# Fitting a nanobody to a polar, basic face of a Tox-URI2 domain

A surface rich in lysine, arginine and asparagine poses an awkward problem: its groups are already well solvated, and a binder has to replace the water it displaces. That was the situation on the target, a Tox-URI2 domain-containing protein from Bacillota, where the site spanned loops, strands and a helix. The structures and binding effects described here were all computed, and none was measured.

Target sequence: MHGNSKKSKKIHHGYEIYENGRGKKRIVKVGISGGKLNKNGSSPRANGQVNKWNKQAGYKKYSARVVKRNIRGRERALNWERGRSIAVRKAGGKMYRHSRP

Starting nanobody (VHH, 122 residues): QVQLQESGGGSVQPGGSLTLSCAASGYTISSYTMGWFRQAPGKENEGVAAILGGGGTATYADSVKGRFTISRDNAKDTVYLRMNSLKPEDTAIYYCASDRPPYNPGSPYDYWGQGTQVTVSS

Computed backbone of the complex, before any changes:
Amino acid sequence: MHGNSKKSKKIHHGYEIYENGRGKKRIVKVGISGGKLNKNGSSPRANGQVNKWNKQAGYKKYSARVVKRNIRGRERALNWERGRSIAVRKAGGKMYRHSRP
Amino acid sequence: QVQLQESGGGSVQPGGSLTLSCAASGYTISSYTMGWFRQAPGKENEGVAAILGGGGTATYADSVKGRFTISRDNAKDTVYLRMNSLKPEDTAIYYCASDRPPYNPGSPYDYWGQGTQVTVSS
Repeated sequence: MHGNSKKSKKIHHGYEIYENGRGKKRIVKVGISGGKLNKNGSSPRANGQVNKWNKQAGYKKYSARVVKRNIRGRERALNWERGRSIAVRKAGGKMYRHSRP
Repeated sequence: QVQLQESGGGSVQPGGSLTLSCAASGYTISSYTMGWFRQAPGKENEGVAAILGGGGTATYADSVKGRFTISRDNAKDTVYLRMNSLKPEDTAIYYCASDRPPYNPGSPYDYWGQGTQVTVSS
């Protein structure tokens, strides 16, 4: 069973990635991961992406937060992600780093 | 409870210098990422500089690299932005920001100051 299979029973978490700035949070991506959270509660998957994008930008332009924990299985996690992305778009978010619908 | 207060803003001619200060109260800044952001009239908020917690590295936006220096004095819980070779394009309200525990490099900035005005004009 591949770790990215819809049938995966791994505990997943959901995260948001933001473009940093004062005021309303600007969500640029919503994501999920079946990996364990760091001791401090952060997502290794999200941290890796943020670190890559900040290195490209030359400064701390992006940040991330785990916003949903203990999602049982990849299918439920993908459903959460889609529901969250729809809600963000309805609120006017551009999500210019988000690749899934 | 946690408060950030900027100071040191003002008016200066092009080519001049200013040093902004950001005093923190209600917590100790040594472990946290501190950042400076700015917003000019009619423009979006942009990051200027950040200094990572735990003795970490300073980073800068391309537009200010070589001209601005961020530093911290942990004994005074104060972060500085030394601004040299100022240009009219640097005119903005400058905001200090901090992440919060638990620290990680990707943490959002959850604490913000009220801002200090910097005006660069002939």

Numbering runs sequentially along each chain and follows no antibody scheme. In the starting model, the binder's CDR3 lay against target K60 and the stretch from S63 to R65, CDR2 met target Y59, and framework residues covered target N20 to R22. Each round made a swap in the parent sequence, meaning the best design at that point.

## Round 1: Y109N

Binder Y109, in CDR3, rested against target N20 and K60. Swapping it for asparagine was predicted to weaken binding greatly, and the parent sequence was kept. The variant could not be placed reliably on the target. A small amide probably could not replace the broad ring surface, which suits the aliphatic stem of a lysine.

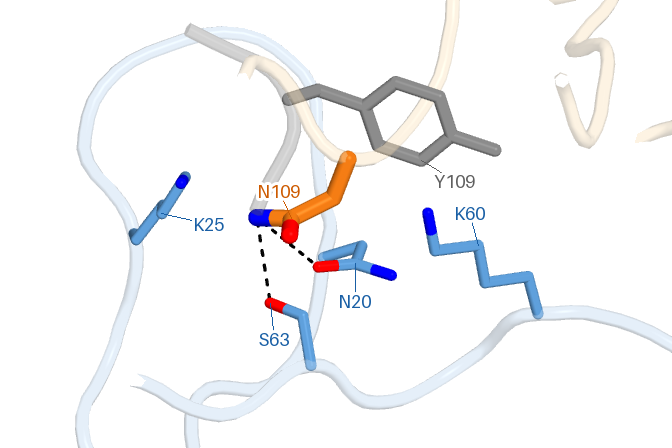
Y109N near target N20, K25, K60 and S63, with the old side chain in gray, the new one in orange and target residues in blue. These views use one predicted model apiece and draw its polar contacts as dashes; the description keeps to bonds found in a majority of the models.

## Round 2: D110Y

The next CDR3 residue, D110, formed a salt bridge with target R65. Set against the parent sequence, the tyrosine variant was inferior in predicted binding and was dropped. Its position on the target was uncertain, but loss of the charge pair was a plausible cause.

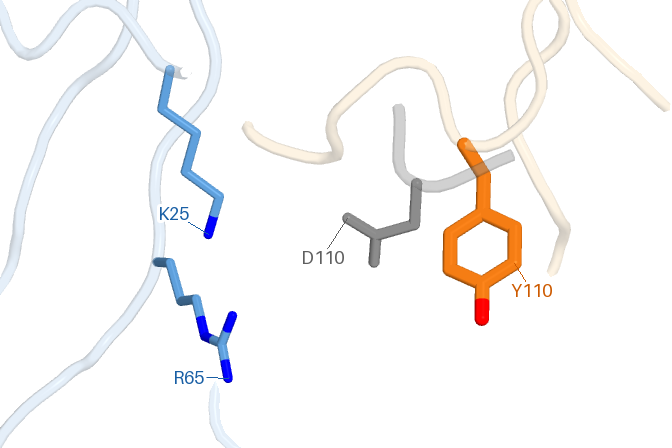
D110Y with target K25 and R65.

## Round 3: D110N

Asparagine kept the shape of binder D110 while removing the charge that paired with target R65. Predicted affinity declined steeply from the parent sequence, which stayed in place. No dependable binding geometry emerged. So conservative a swap suggested that the charge itself mattered in the starting arrangement.

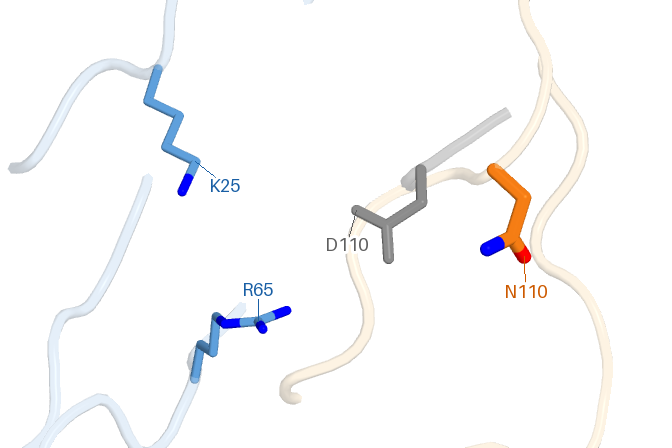
D110N with target K25 and R65.

## Round 4: G106L

Binder G106, in CDR3, made a main-chain hydrogen bond with the backbone of target A64. Leucine here was expected to weaken binding and was not retained. The model did not settle on a placement. A branched hydrocarbon may have crowded this backbone contact while offering nothing to the polar groups around it.

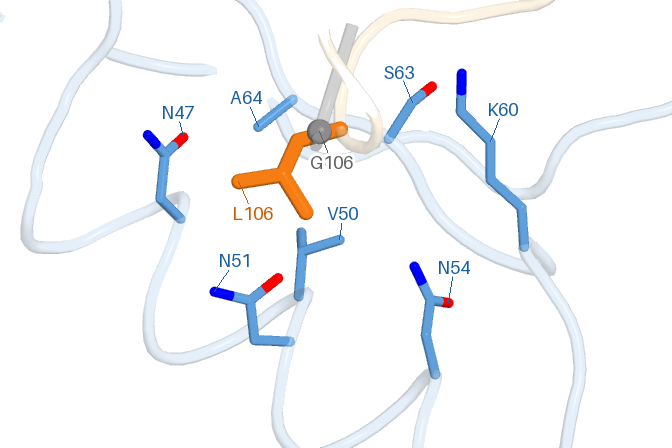
G106L among target N47, V50, N51, N54, K60, S63 and A64.

## Round 5: D110F

Phenylalanine put a purely nonpolar ring in place of binder D110, the partner of target R65. The variant's computed binding was inferior to that of the parent sequence, and it was set aside. Its orientation was unresolved. Aromatic rings can stack with arginine, but any such contact apparently fell short of the salt bridge.

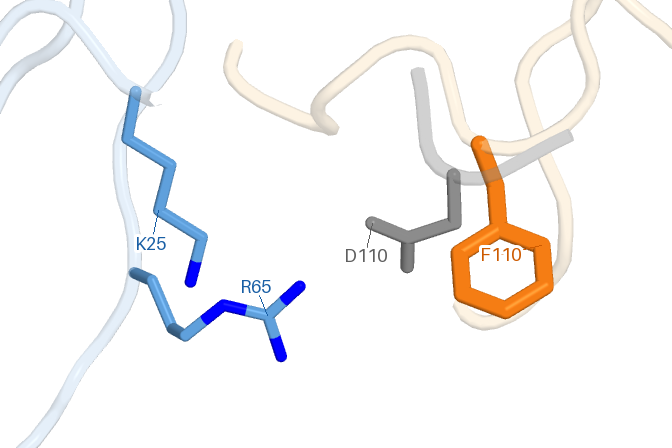
D110F with target K25 and R65.

## Round 6: S107I

Binder S107, also in CDR3, hydrogen-bonded to target K60 through its backbone. With isoleucine, predicted affinity declined and the parent sequence stood. There was no trustworthy model of the complex. Because the original bond came from the main chain, the β-branched side chain may have acted indirectly, by changing the loop's shape.

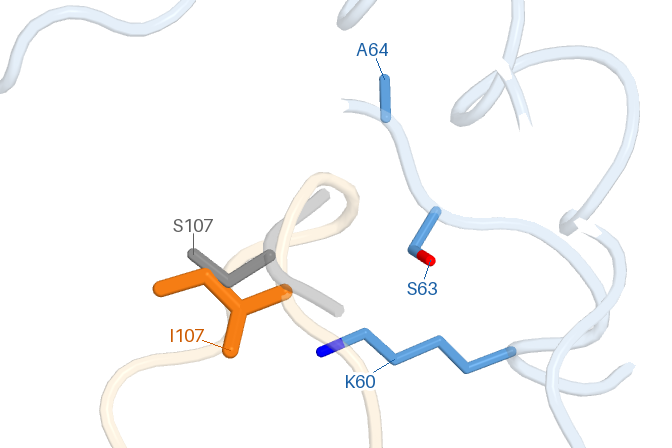
S107I beside target K60, S63 and A64.

## Round 7: P102Y

CDR3 residue P102 only grazed target N40. Tyrosine at this position was predicted to weaken binding sharply and was discarded. The variant could not be docked with confidence, and so marginal an original contact did not explain the loss. Proline may have been holding the loop in shape.

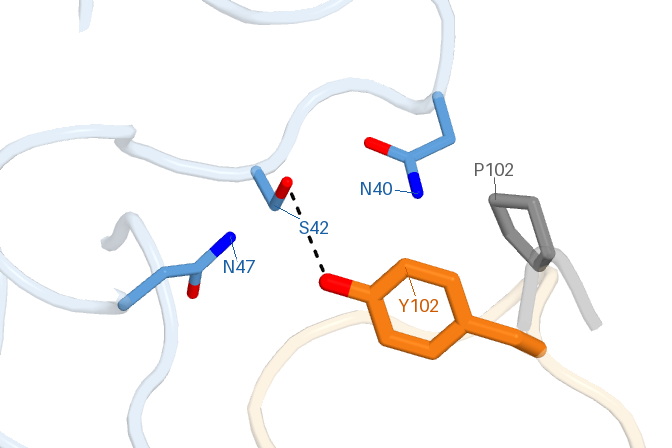
P102Y near target N40, S42 and N47.

## Round 8: S107W

Tryptophan replaced binder S107, whose backbone bonded to target K60. Compared with the parent sequence, this variant was far inferior in modelled binding and went no further. Its placement was again unclear. Taken with the isoleucine result, this suggested little room for hydrophobic bulk, since the larger residue cost more.

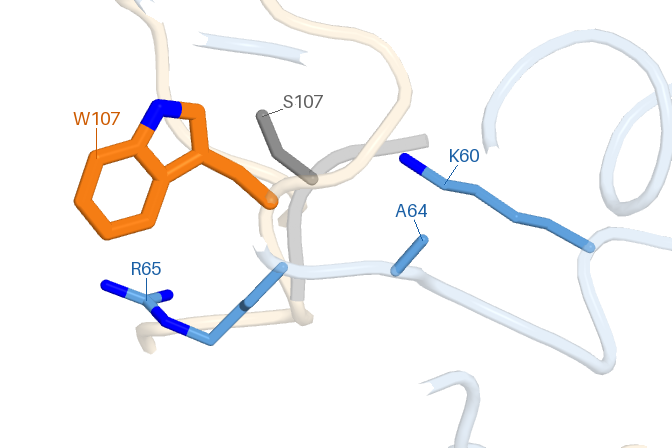
S107W beside target K60, A64 and R65.

## Round 9: D110G

Glycine removed the side chain of binder D110 that reached target R65. Predicted affinity fell far below that of the parent sequence, so aspartate stayed. No credible complex was obtained. Every replacement had removed the charge and every one had lost ground; the aromatics perhaps lost less because their rings offered some compensating surface.

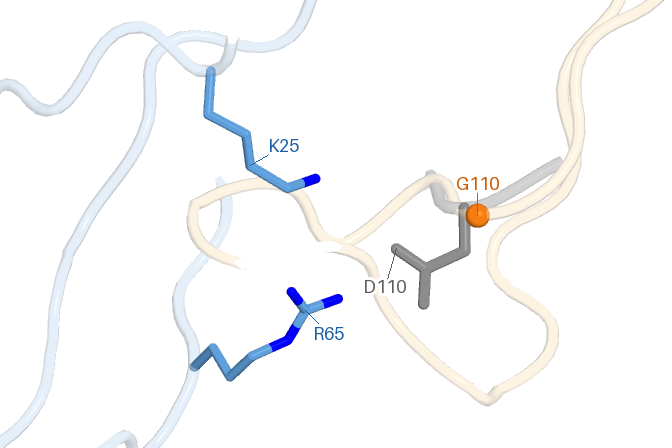
D110G, with the variant laid onto the earlier design's pose, near target K25 and R65.

## Round 10: T59L

In CDR2, binder T59 leaned on target Y59. The leucine swap was predicted to weaken binding and was not carried forward. With no reliable structure, the cause remained open. Leucine generally suits an aromatic neighbour, but it is longer than threonine and lacks the hydroxyl.

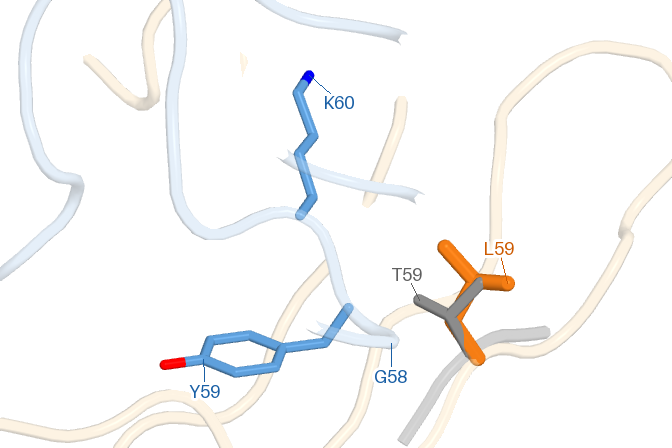
T59L opposite target G58, Y59 and K60.

## Round 11: P108N

Binder P108, in CDR3, lay against target Y18, S63, A64 and R65. The asparagine variant was far superior in predicted binding and became the parent sequence.

The binder shifted on the target. N108 now touched target N20, hydrogen-bonded to the backbone of G21 and used its own backbone to bond with K60. Elsewhere, binder E44, T59 and D99 gained close contact with target R26, G58 and K60, respectively. Binder F37 left target N20, and binder T59 and A61 left target Y59. Asparagine supplies hydrogen-bond donors that proline lacks and frees the main chain, and either change could have favored the new fit.

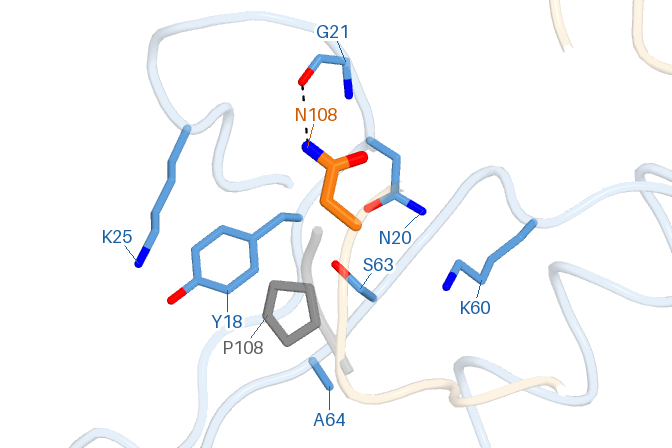
P108N among target Y18, N20, G21, K25, K60, S63 and A64.

## Round 12: N108D

Aspartate replaced binder N108, which touched target N20 and bonded to G21 and K60. Predicted affinity dropped steeply from the parent sequence, and asparagine was kept.

D108 contacted target N20 and K25 but lost the bonds to G21 and K60, although binder N45 gained one to the N20 backbone. Like proline, aspartate has no side-chain donor. The position seemed to need one more than it needed a negative charge, even with lysines nearby.

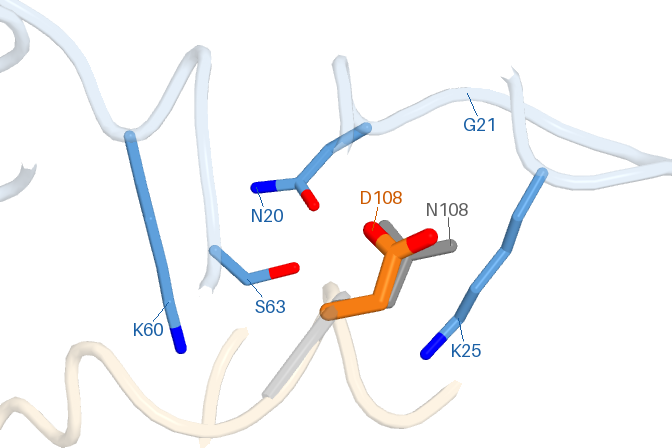
N108D among target N20, G21, K25, K60 and S63.

## Round 13: N104E

In the parent sequence, the backbone of CDR3 residue N104 hydrogen-bonded to target K60. Glutamate was predicted to weaken binding greatly and was rejected.

E104 bonded to target N40 instead, and binder G106 regained its backbone bond with target A64. However, binder Y103 lost contacts with target N51 and N54, and binder P105 came away from target V50. The longer, charged side chain appeared to draw the loop off the target's helix.

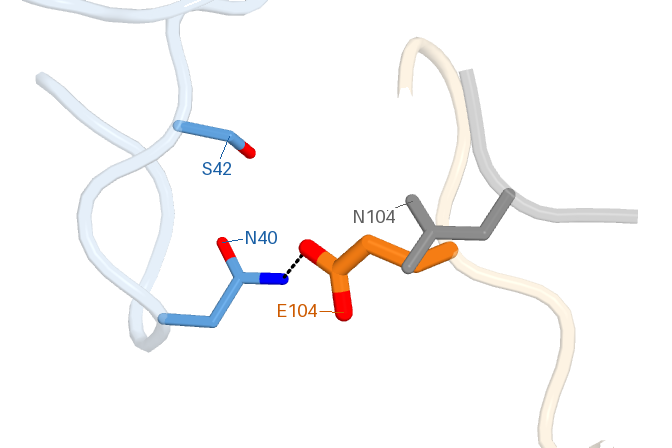
N104E near target N40 and S42.

## Round 14: A50V

Binder A50, in CDR2, touched target Y59. Against the parent sequence, the valine variant was superior in computed binding, and it took over as parent, with P108N retained. Binder V50 met the same tyrosine and gained no new partner. Its extra methyl groups probably filled the space beside the ring more completely.

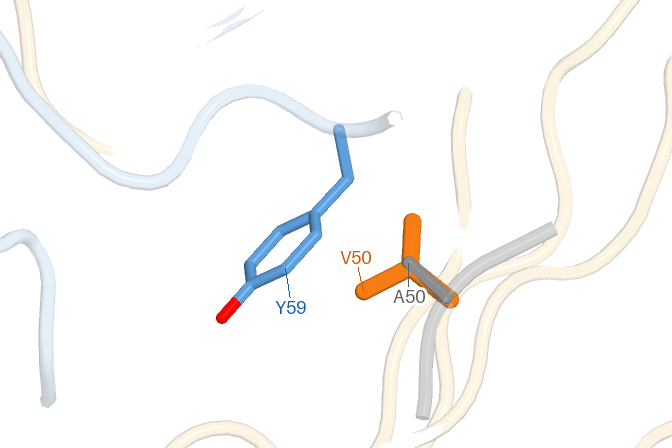
A50V against target Y59.

## Round 15: V50D

Aspartate then replaced binder V50 at the contact with target Y59. Predicted affinity showed a large decline from the parent sequence, so valine remained.

D50 still touched the tyrosine, but binder N45 lost its contacts with target G21 and R22, and binder D99 lost close contact with target K60. The order of valine, alanine and aspartate suggested a nonpolar spot where a carboxylate was costly to bury.

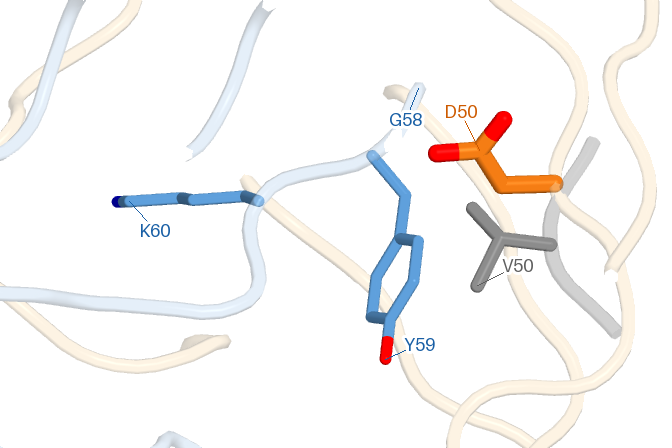
V50D near target G58, Y59 and K60.

## Round 16: G106N

In the current parent sequence, binder G106 made only glancing contact with target S63, A64 and R65. Asparagine was predicted to strengthen binding and joined A50V/P108N in the parent sequence.

N106 hydrogen-bonded to target N47 and the backbone of A64, linking the helix and the strand. Its amide could satisfy polar groups that leucine, of similar size, could not. That comparison was only suggestive, because leucine had been tried before the binder shifted.

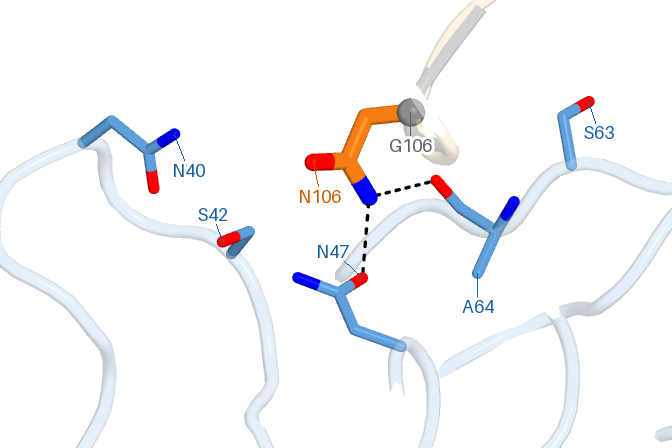
G106N among target N40, S42, N47, S63 and A64.

## Round 17: Y103N

CDR3 residue Y103 hydrogen-bonded to target N51 and N54 and lay against N51 and K60. The asparagine variant was far inferior to the parent sequence in predicted binding and was dropped.

The binder adopted a different pose, in which N103 made only a backbone bond to target N40. Tyrosine probably supplied a combination of reach, flat surface and a polar tip that the short amide could not match.

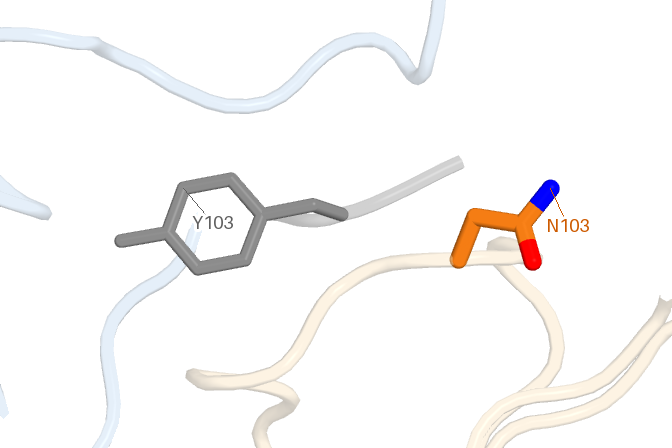
Y103N, with the old binder laid onto the new pose and no target residue close enough to be drawn.

## Round 18: D99G

Binder D99, near the start of CDR3, formed a salt bridge with target K60. With glycine, predicted affinity declined sharply, and the parent sequence was unchanged.

G99 had no persistent target contact, and the binder slid. Binder E44, V50 and T59 lost contacts with target R26, Y59 and G58, respectively. Binder F37 returned to target N20, while E44 bonded to target Y59 but approached the like-charged E19. The salt bridge had probably held the interface in register, though added loop flexibility may also have contributed.

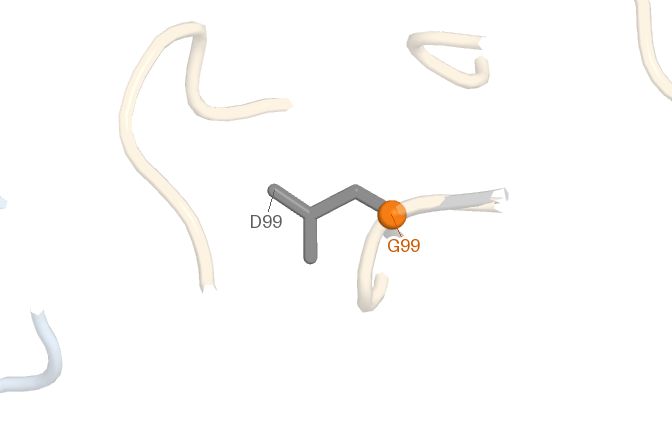
D99G, with the old binder laid onto the new pose and no target residue near enough to be shown.

## The resulting design: A50V/G106N/P108N

The best design carried A50V/G106N/P108N. Its predicted binding was far better than that of the starting nanobody, and its interface was modelled with confidence.

Final sequence: QVQLQESGGGSVQPGGSLTLSCAASGYTISSYTMGWFRQAPGKENEGVAVILGGGGTATYADSVKGRFTISRDNAKDTVYLRMNSLKPEDTAIYYCASDRPPYNPNSNYDYWGQGTQVTVSS

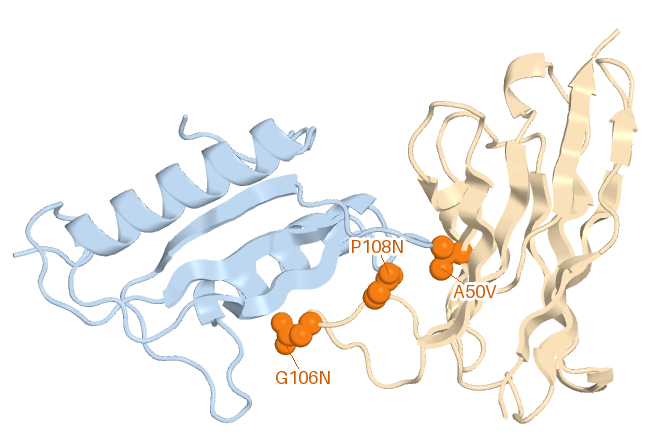
The whole final complex, with the target in pale blue, the binder in pale orange and the side chains that differ from the start as orange spheres.

## What this target wants from a binder

The predictions favored a CDR3 gathered around target K60, with an aspartate at binder position 99 to pair with its charge, tyrosines at 103 and 109 to lie against it, and backbone hydrogen bonds from 104, 107 and 108. They also favored neutral amides where the target offered polar partners: binder N108 for the G21 backbone, and N106 for N47 and the A64 backbone. Target Y59 was best served by a compact hydrophobe, valine, at binder position 50. Framework residues N45, Y95 and W112 covered the target's G21–R22 loop in the final model, but were never varied.

The predictions disfavored adding acids simply because the target is basic, as swaps at binder 50, 104 and 108 showed, and likewise replacing either interface tyrosine with asparagine. In the starting arrangement, they also argued against larger hydrophobes at 59, 106 and 107, tyrosine in place of P102, and loss of the charge at 110. Those results are less certain guides, because the variants lacked reliable structures and the salt bridge from binder D110 to target R65 was absent from the final interface. Overall, the models favored keeping the tyrosines and the charge pair at target K60, then matching modest side chains to their immediate neighbours.